A binder at this site on the HTH merR-type domain-containing protein faced a problem of mixed chemistry. The largely helical surface set aliphatic side chains and tyrosine rings among charged groups, so nonpolar area had to be covered without burying unpaired charges.

Target sequence: MTVTETAADRLIRIGEVARAAGVSTRAVRYYEQQGLLISERSPSGQRLYRQDAVTLVRFFQQMYAAGLTSRRIAELLPCWDSGHTDAEQRAMLRAERDRIQAKVDDLQAALDRLDEVIAITDSHP

Starting minibinder, 67 residues: SPKTLREAIQELYDHAQEIYEKYDLDDDEEEEEEAEAAGASVDSAFRNIIRNLLRALKRLLERLDAQ

Folding the sequences together gives this model.
């Protein structure tokens, strides 16, 4: 029997994280750069991650597929991992929906201004 | 008061610039490539729309000012 370690004590290398989560090592490094993952350095300088990094990377991929930015995922991560209620999770998703609506509103205002430019050009062929 | 063409283009440019800053769309090509490789490039289409609009409007303003 191998020496038992708690999940918090055993660290895994970036290649193992990437393979287990089905992503490239480049993606894992990107998540760390964005502040979504925490690594430690081995004495030889290798990046090491907690075993829950695989679950976190899978979560990030799901959130990106849902349209959330890295910044938004970082804000949600403590709430999502803490066992928040379904009502709290729904409230966070509604807030994200409202942020998407803000982008739509900004683009609509840009279209309205572009329509004004077009109208001016049409009045002076 | 009726707007001139130059004024209307400038207002659209300023609005697009505000969007560009509000959403932090000033990533360089290397950062954008890294996000795409990680499956994290959720704003690339939005960024391209705003960036291309800014570029086109800047050229129009320059041509009007050169006349």
């Amino acid at each position: 029997m191998t020496v038992t370690e708690t999940a918090a004590d055993r660290l895994i290398r970036i290649g193992e994280v990437a393979r287990a989560a089905g992503v490239s090592t480049r993606a894992v490094r990107y998540y760390e750069q964005q502040g979504l993952l925490i690594s430690e350095r081995s004495p030889s300088g290798q990046r090491l991650y907690r075993q829950d990094a695989v679950t976190l990377v899978r979560f990030f991929q799901q959130m990106y597929a849902a349209g959330l930015t890295s910044r938004r995922i970082a804000e949600l991560l403590p709430c999502w991992d803490s066992g928040h209620t379904d009502a709290e999770q729904r409230a966070m998703l509604r807030a994200e929906r409202d942020r998407i609506q803000a982008k739509v509103d900004d683009l609509q205002a840009a279209l309205d201004r572009l329509d004004e430019v077009i109208a001016i050009t049409d009045s002076h062929p | 008061s009726p707007k001139t063409l130059r004024e209307a283009i400038q207002e659209l440019y300023d609005h697009a610039q505000e969007i560009y800053e509000k959403y932090d769309l000033d990533d360089d090509e290397e950062e954008e490539e890294e996000a795409e490789a990680a499956g994290a490039s959720v704003d690339s289409a939005f960024r391209n729309i705003i960036r291309n609009l800014l570029r086109a409007l800047k050229r129009l303003l320059e041509r009007l000012d050169a006349q």

The structures and binding effects described here, however plausible, were predicted and not measured. Each candidate was made from the template, the best design up to that point.

## Candidate 1

D24Q and F46H replaced a loop aspartate paired with target R71 and a helix 3 phenylalanine resting on target K103 and L107. The predicted effect was strongly unfavorable for binding. No reliable pose emerged. Polar histidine may have suited that nonpolar contact poorly, but the substitutions were not separated.

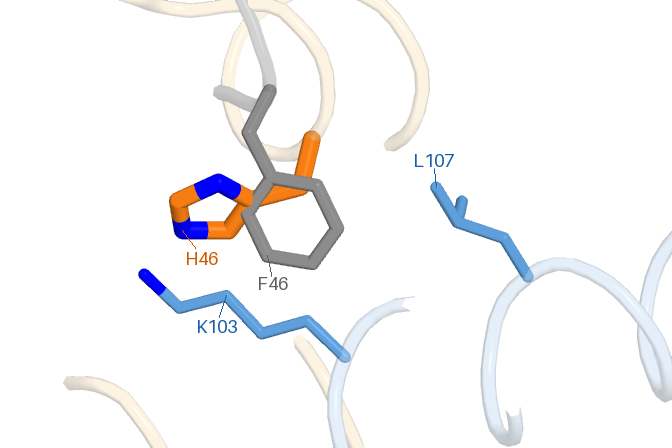
F46H laid onto the template's pose, with the old side chain gray, the new one orange and target K103 and L107 blue. Here and below, any dashes link polar atoms that lie close in one sampled model; the discussion ignores those that don't recur across predictions.

## Candidate 2

S1P changed the binder's first residue, which had no stable target contact. Scoring suggested essentially unchanged binding, and the template was kept. Proline was equally uninvolved. Binder D24 lost its salt bridge to target R71, implying that this pair mattered little.

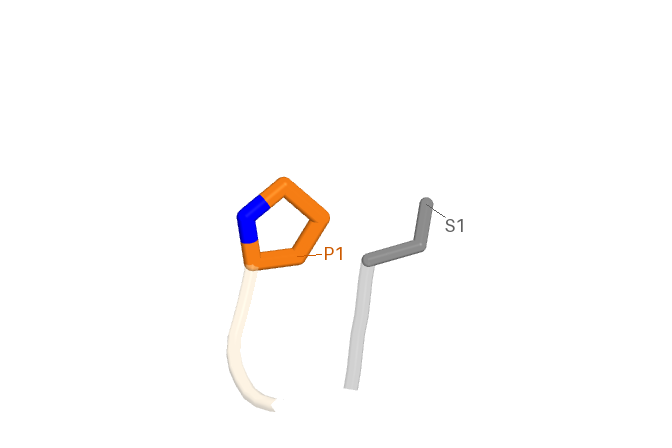
S1P, with no target residue close enough to draw.

## Candidate 3

H15E, D43A and F46W were combined. H15 had hydrogen-bonded to the backbone of target D106 and A110 and lain against A109, A110 and R113; D43 had paired with target K103, which F46 also touched. When these entered the template, predicted binding declined sharply. Without a dependable pose, the loss could not be traced to one position.

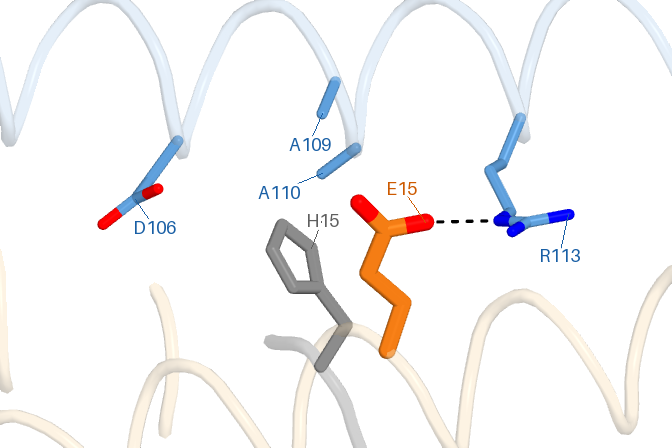
H15E beside target D106, A109, A110 and R113.

## Candidate 4

E11Y removed a like charge near target E116, and F46W enlarged the ring on target K103 and L107. The computed effect was unfavorable for binding. W46 kept both partners and Y11 engaged target R113, but binder K3 and L5 lost target E116 and I120, respectively. The added bulk may have unseated that end of the binder.

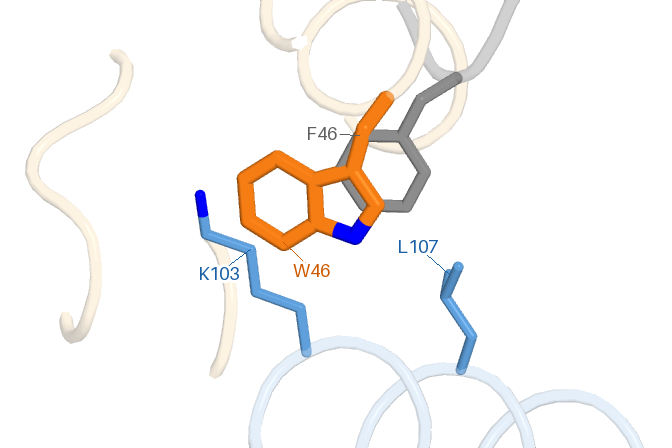
F46W beside target K103 and L107.

## Candidate 5

E18A shortened a helix 1 residue with no persistent target partner. Scoring suggested similar binding, and the substitution was not adopted. Alanine also made no lasting contact, which probably explained the indifference.

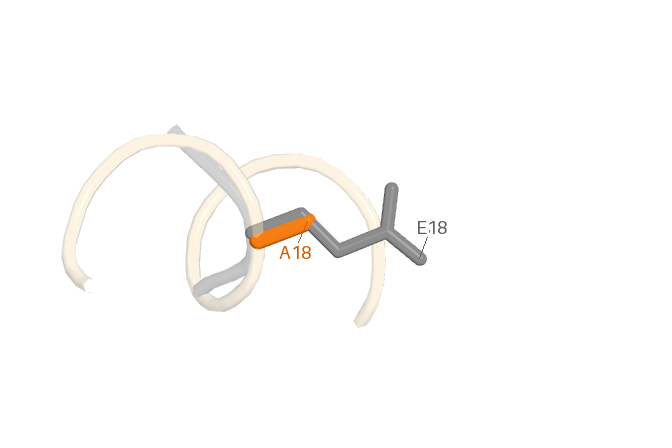
E18A, with the old binder laid onto the new pose and no target residue nearby.

## Candidate 6

E33W, A37G and A38G altered helix 2. E33 had no regular partner, A37 touched target R26, and A38 met target A27, Y30 and Y31. With these introduced, predicted binding held steady, and the template stayed. W33 and G38 made no stable contacts, while G37 grazed target Y31, Q61 and Y64. The pose shifted, bringing binder S41 and V42 to target A65, perhaps in compensation.

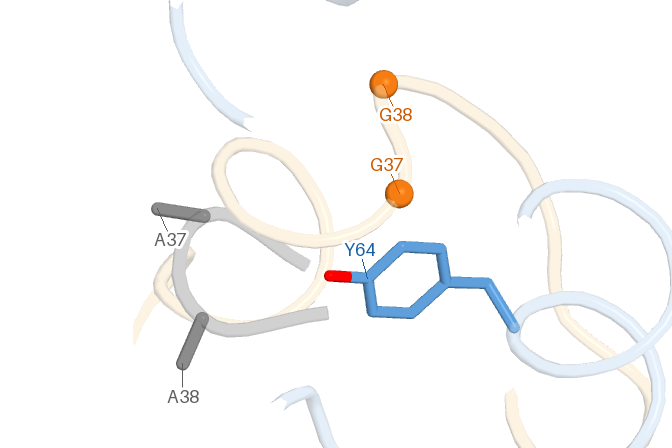
A38G and A37G near target Y64, with the old binder laid onto the new pose.

## Candidate 7

A38E replaced the alanine on target A27 and Y30, and V42F a helix 3 valine against target Y64, G67, L68 and T69. The modelled effect was neutral, and neither was retained. E38 hydrogen-bonded to target Y30 and touched Y64, while F42 reached target I100 and K103. Gains apparently balanced losses.

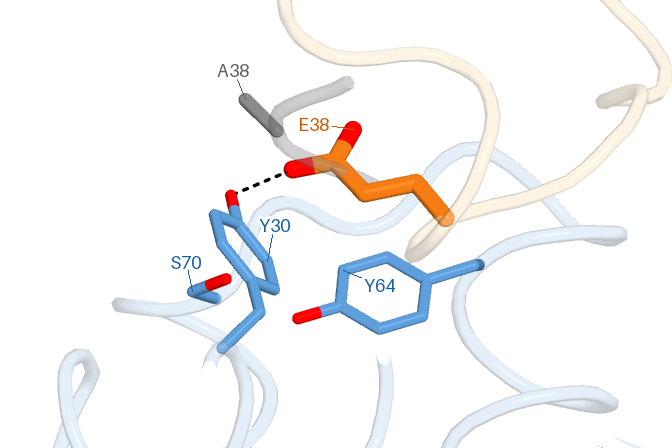
A38E near target Y30, Y64 and S70, with the old binder laid onto the new pose.

## Candidate 8

K3N removed a loop lysine paired with target E116, and F46D replaced the ring on target K103 and L107. Scoring suggested much poorer binding. The binder could not be placed reliably. Burying a carboxylate beside leucine was a likely cost, although losing the lysine may have contributed.

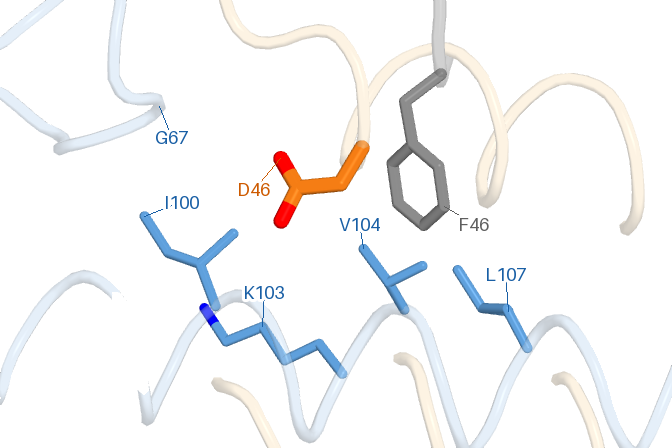
F46D among target G67, I100, K103, V104 and L107.

## Candidate 9

Y23I replaced a helix 1 tyrosine that lay on target K103 and hydrogen-bonded to its backbone and to D106. When it entered the template, predicted binding declined. I23 found no stable partner, and binder H15 lost its bond to target D106. Isoleucine probably lacked the reach and polar tip useful here.

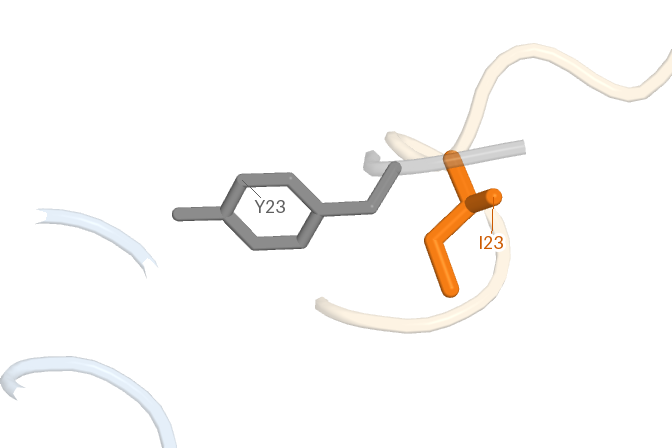
Y23I, with the old binder laid onto the new pose and no target residue nearby.

## Candidate 10

A35V and A38L enlarged two helix 2 alanines touching target Y30; A38 also contacted target A27 and Y31. The predicted effect was favorable for binding, and this became the template. V35 had no steady partner, whereas L38 lay against target Y30 and Y64. Binder A40 left those rings, and S41 and V42 engaged target A65. Leucine plausibly covered the aromatic surface better, though it was not introduced alone.

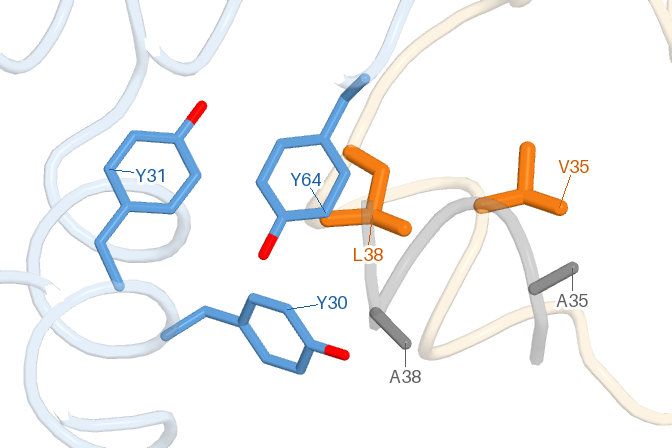
A38L and A35V with target Y30, Y31 and Y64, the old binder laid onto the new pose.

## Candidate 11

A37I enlarged a helix 2 alanine now resting on target Y30. Scoring suggested better binding, and the substitution was carried forward. I37 spanned target R26 and Y30, while binder L38 gained target Y31 and binder V42 gained target A66. The branched hydrocarbon probably filled space between the arginine and the ring.

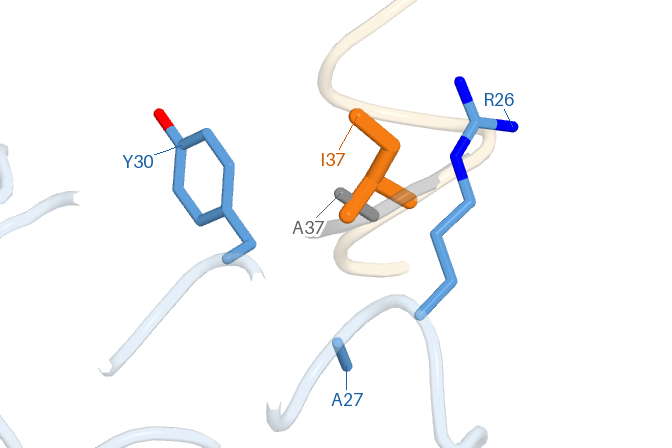
A37I beside target R26, A27 and Y30.

## Candidate 12

K22N, E34W and L38Y replaced a lysine paired with target D106, a glutamate grazing target Y30, and the leucine against target Y30, Y31 and Y64. On their introduction, predicted binding fell steeply. Neither N22 nor W34 held a contact, and Y38 hydrogen-bonded to target Y30 but left Y31. The lost salt bridge and altered packing may both have mattered.

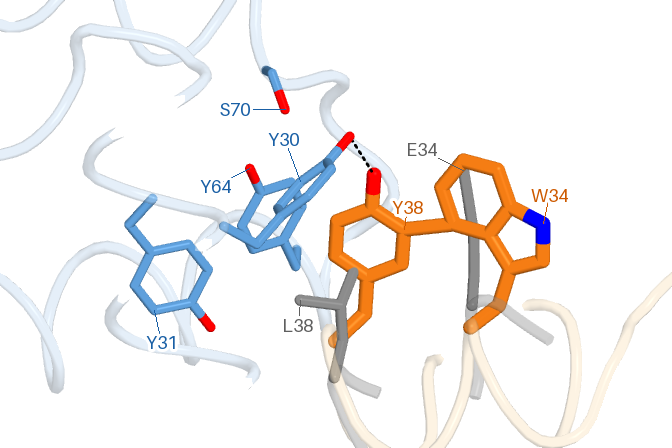
L38Y and E34W with target Y30, Y31, Y64 and S70.

## Candidate 13

L38Y alone replaced the leucine among those target tyrosines. The computed effect was unfavorable, though less so than in candidate 12. Y38 again gained a hydrogen bond to target Y30 and lost packing against Y31. A compact aliphatic group apparently fitted better than a long, rigid phenol.

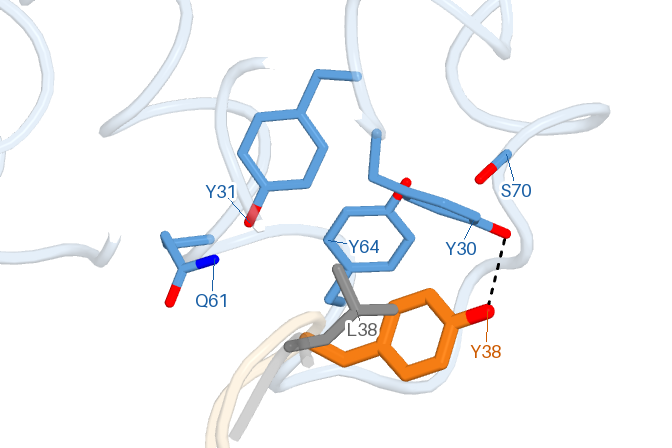
L38Y among target Y30, Y31, Q61, Y64 and S70.

## Candidate 14

E31A and E34V removed helix 2 glutamates, and A40P altered the following loop. Binder E31 had no stable contact, while E34 and A40 only brushed target Y30 and A65, respectively. Scoring suggested better binding, and all three entered the template. A31 remained uninvolved and P40 marginal, but V34 settled against target Y30 and Y64. Binder L38 gained target A27, and backbone hydrogen bonds joined binder L38 and G39 to target Q61 and Y64, respectively. Wider nonpolar coverage or a stiffer loop could have been responsible.

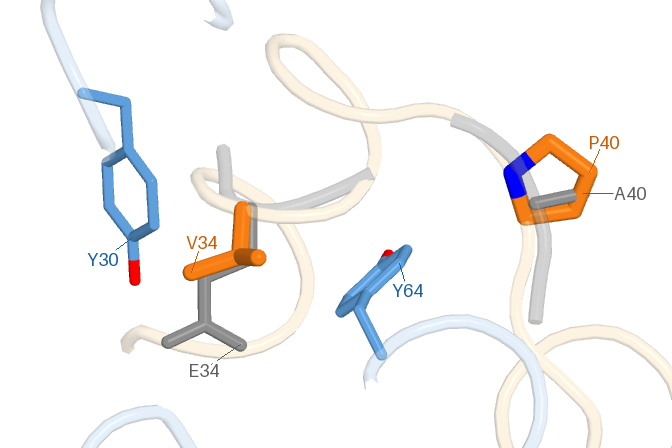
E34V and A40P with target Y30 and Y64.

## Candidate 15

L5F, L38R and F46V changed residues lying, respectively, on target I120 and T121, the target's tyrosine cluster, and target K103 and L107. When they were introduced, predicted binding declined greatly. F5 moved to target V117, R38 hydrogen-bonded to target Y30 but lost A27, Y31 and Q61, and V46 kept its partners. Poorer nonpolar fit at several sites was a plausible cause.

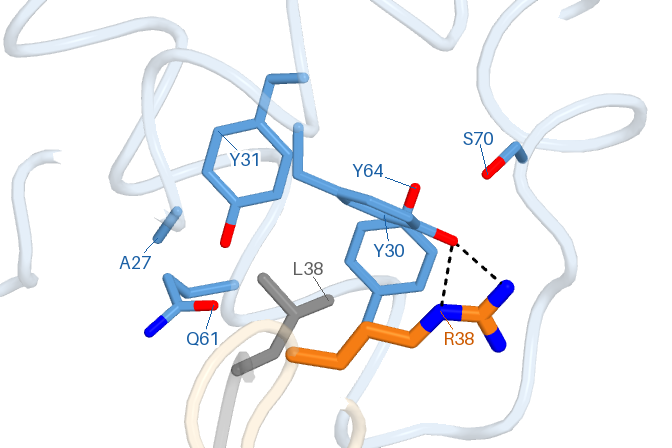
L38R among target A27, Y30, Y31, Q61, Y64 and S70.

## Candidate 16

I9D, V42L and F46E replaced an isoleucine on target V117, a valine contacting target A65, A66 and I100, and the ring on target K103 and L107. The modelled effect was strongly unfavorable. No credible pose was found, possibly because carboxylates now occupied two nonpolar positions.

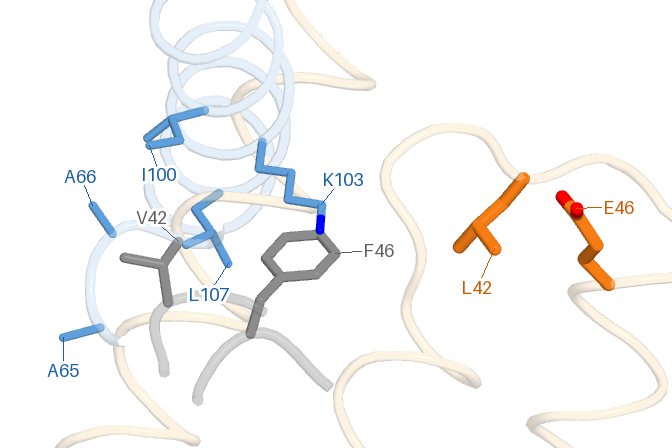
V42L and F46E laid onto the template's pose, with target A65, A66, I100, K103 and L107.

## Candidate 17

A8F and H15E altered helix 1, where A8 touched target V117 and H15 contacted target D106, A109, A110 and R113. Scoring suggested poorer binding. F8 added target I120, E15 had only a salt bridge to target R113, and binder K3 lost target E116. The new contacts apparently did not repay those surrendered.

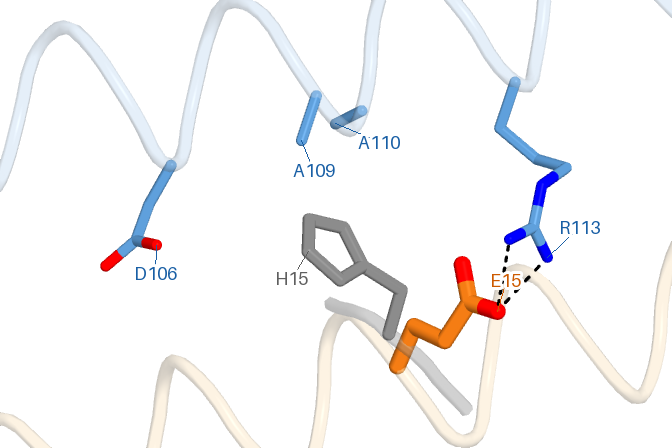
H15E with target D106, A109, A110 and R113.

## Candidate 18

L5Q and A8K replaced residues covering target V117, I120 and T121, while Y23F removed the hydroxyl bonded to target D106. With these in the template, predicted binding dropped sharply. The pose was too uncertain to interpret, but polar groups facing a hydrophobic patch and the missing hydroxyl were both plausible costs.

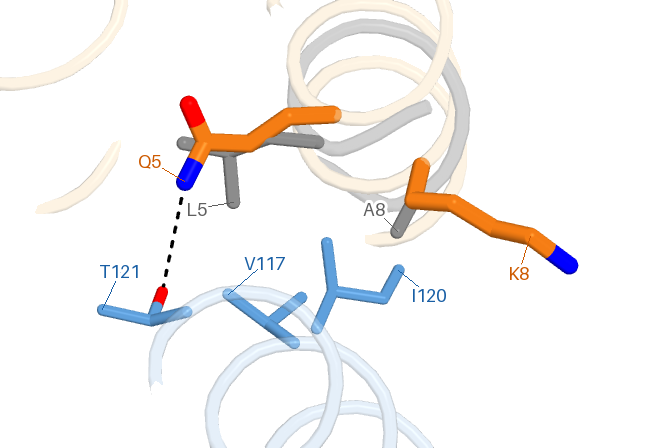
L5Q and A8K with target V117, I120 and T121.

## Candidate 19

V34R replaced the valine on target Y30 and Y64. The predicted effect was neutral, and valine was kept. R34 retained only target Y30, perhaps through its aliphatic stem, with the charge left in solvent.

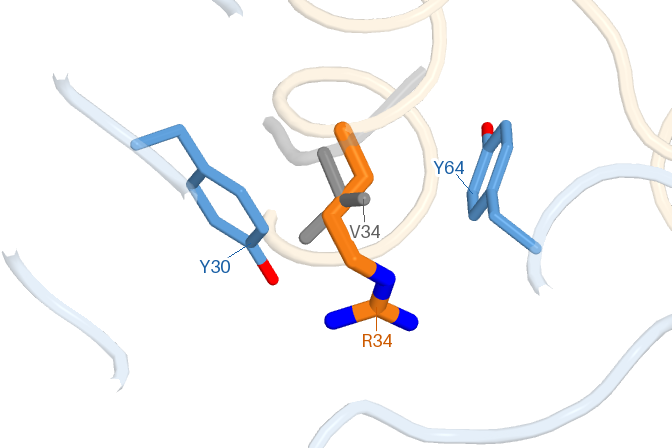
V34R beside target Y30 and Y64.

## Final design and target preferences

Candidate 14 was the best design, with a confidently modelled interface and far better predicted binding than the start. It carried E31A, E34V, A35V, A37I, A38L and A40P.

Final sequence: SPKTLREAIQELYDHAQEIYEKYDLDDDEEAEEVVEILGPSVDSAFRNIIRNLLRALKRLLERLDAQ

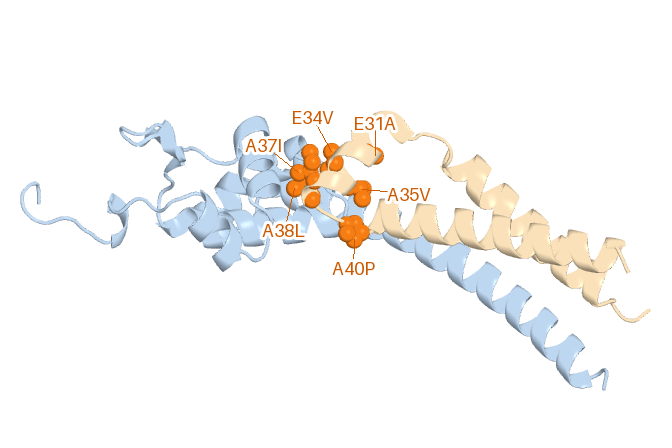
The final complex, with the target pale blue, the binder pale orange and side chains differing from the start as orange spheres.

The predictions favored branched aliphatic side chains on helix 2, with binder I37 against target R26 and Y30, and binder L38 among target Y30, Y31 and Y64. Binder position 34 accepted either valine or arginine.

They also favored preserving the other helices, although most of that evidence came from combined substitutions. Nonpolar binder L5, A8, I9 and L12 covered the target helix from A110 to T121, binder V42 met target A66 and I100, and binder F46 lay on target K103 and L107. Polar contacts flanked this packing: binder H15, K22 and Y23 converged on target D106, binder K3 paired with target E116, and binder D43 with target R99 and K103.

Y23I and L38Y were individually disfavored. So was every combination that replaced binder F46 or H15, or put polar side chains at binder positions 5, 8 or 9. Overall, the predictions favored keeping close nonpolar packing over trading it for a new hydrogen bond or salt bridge.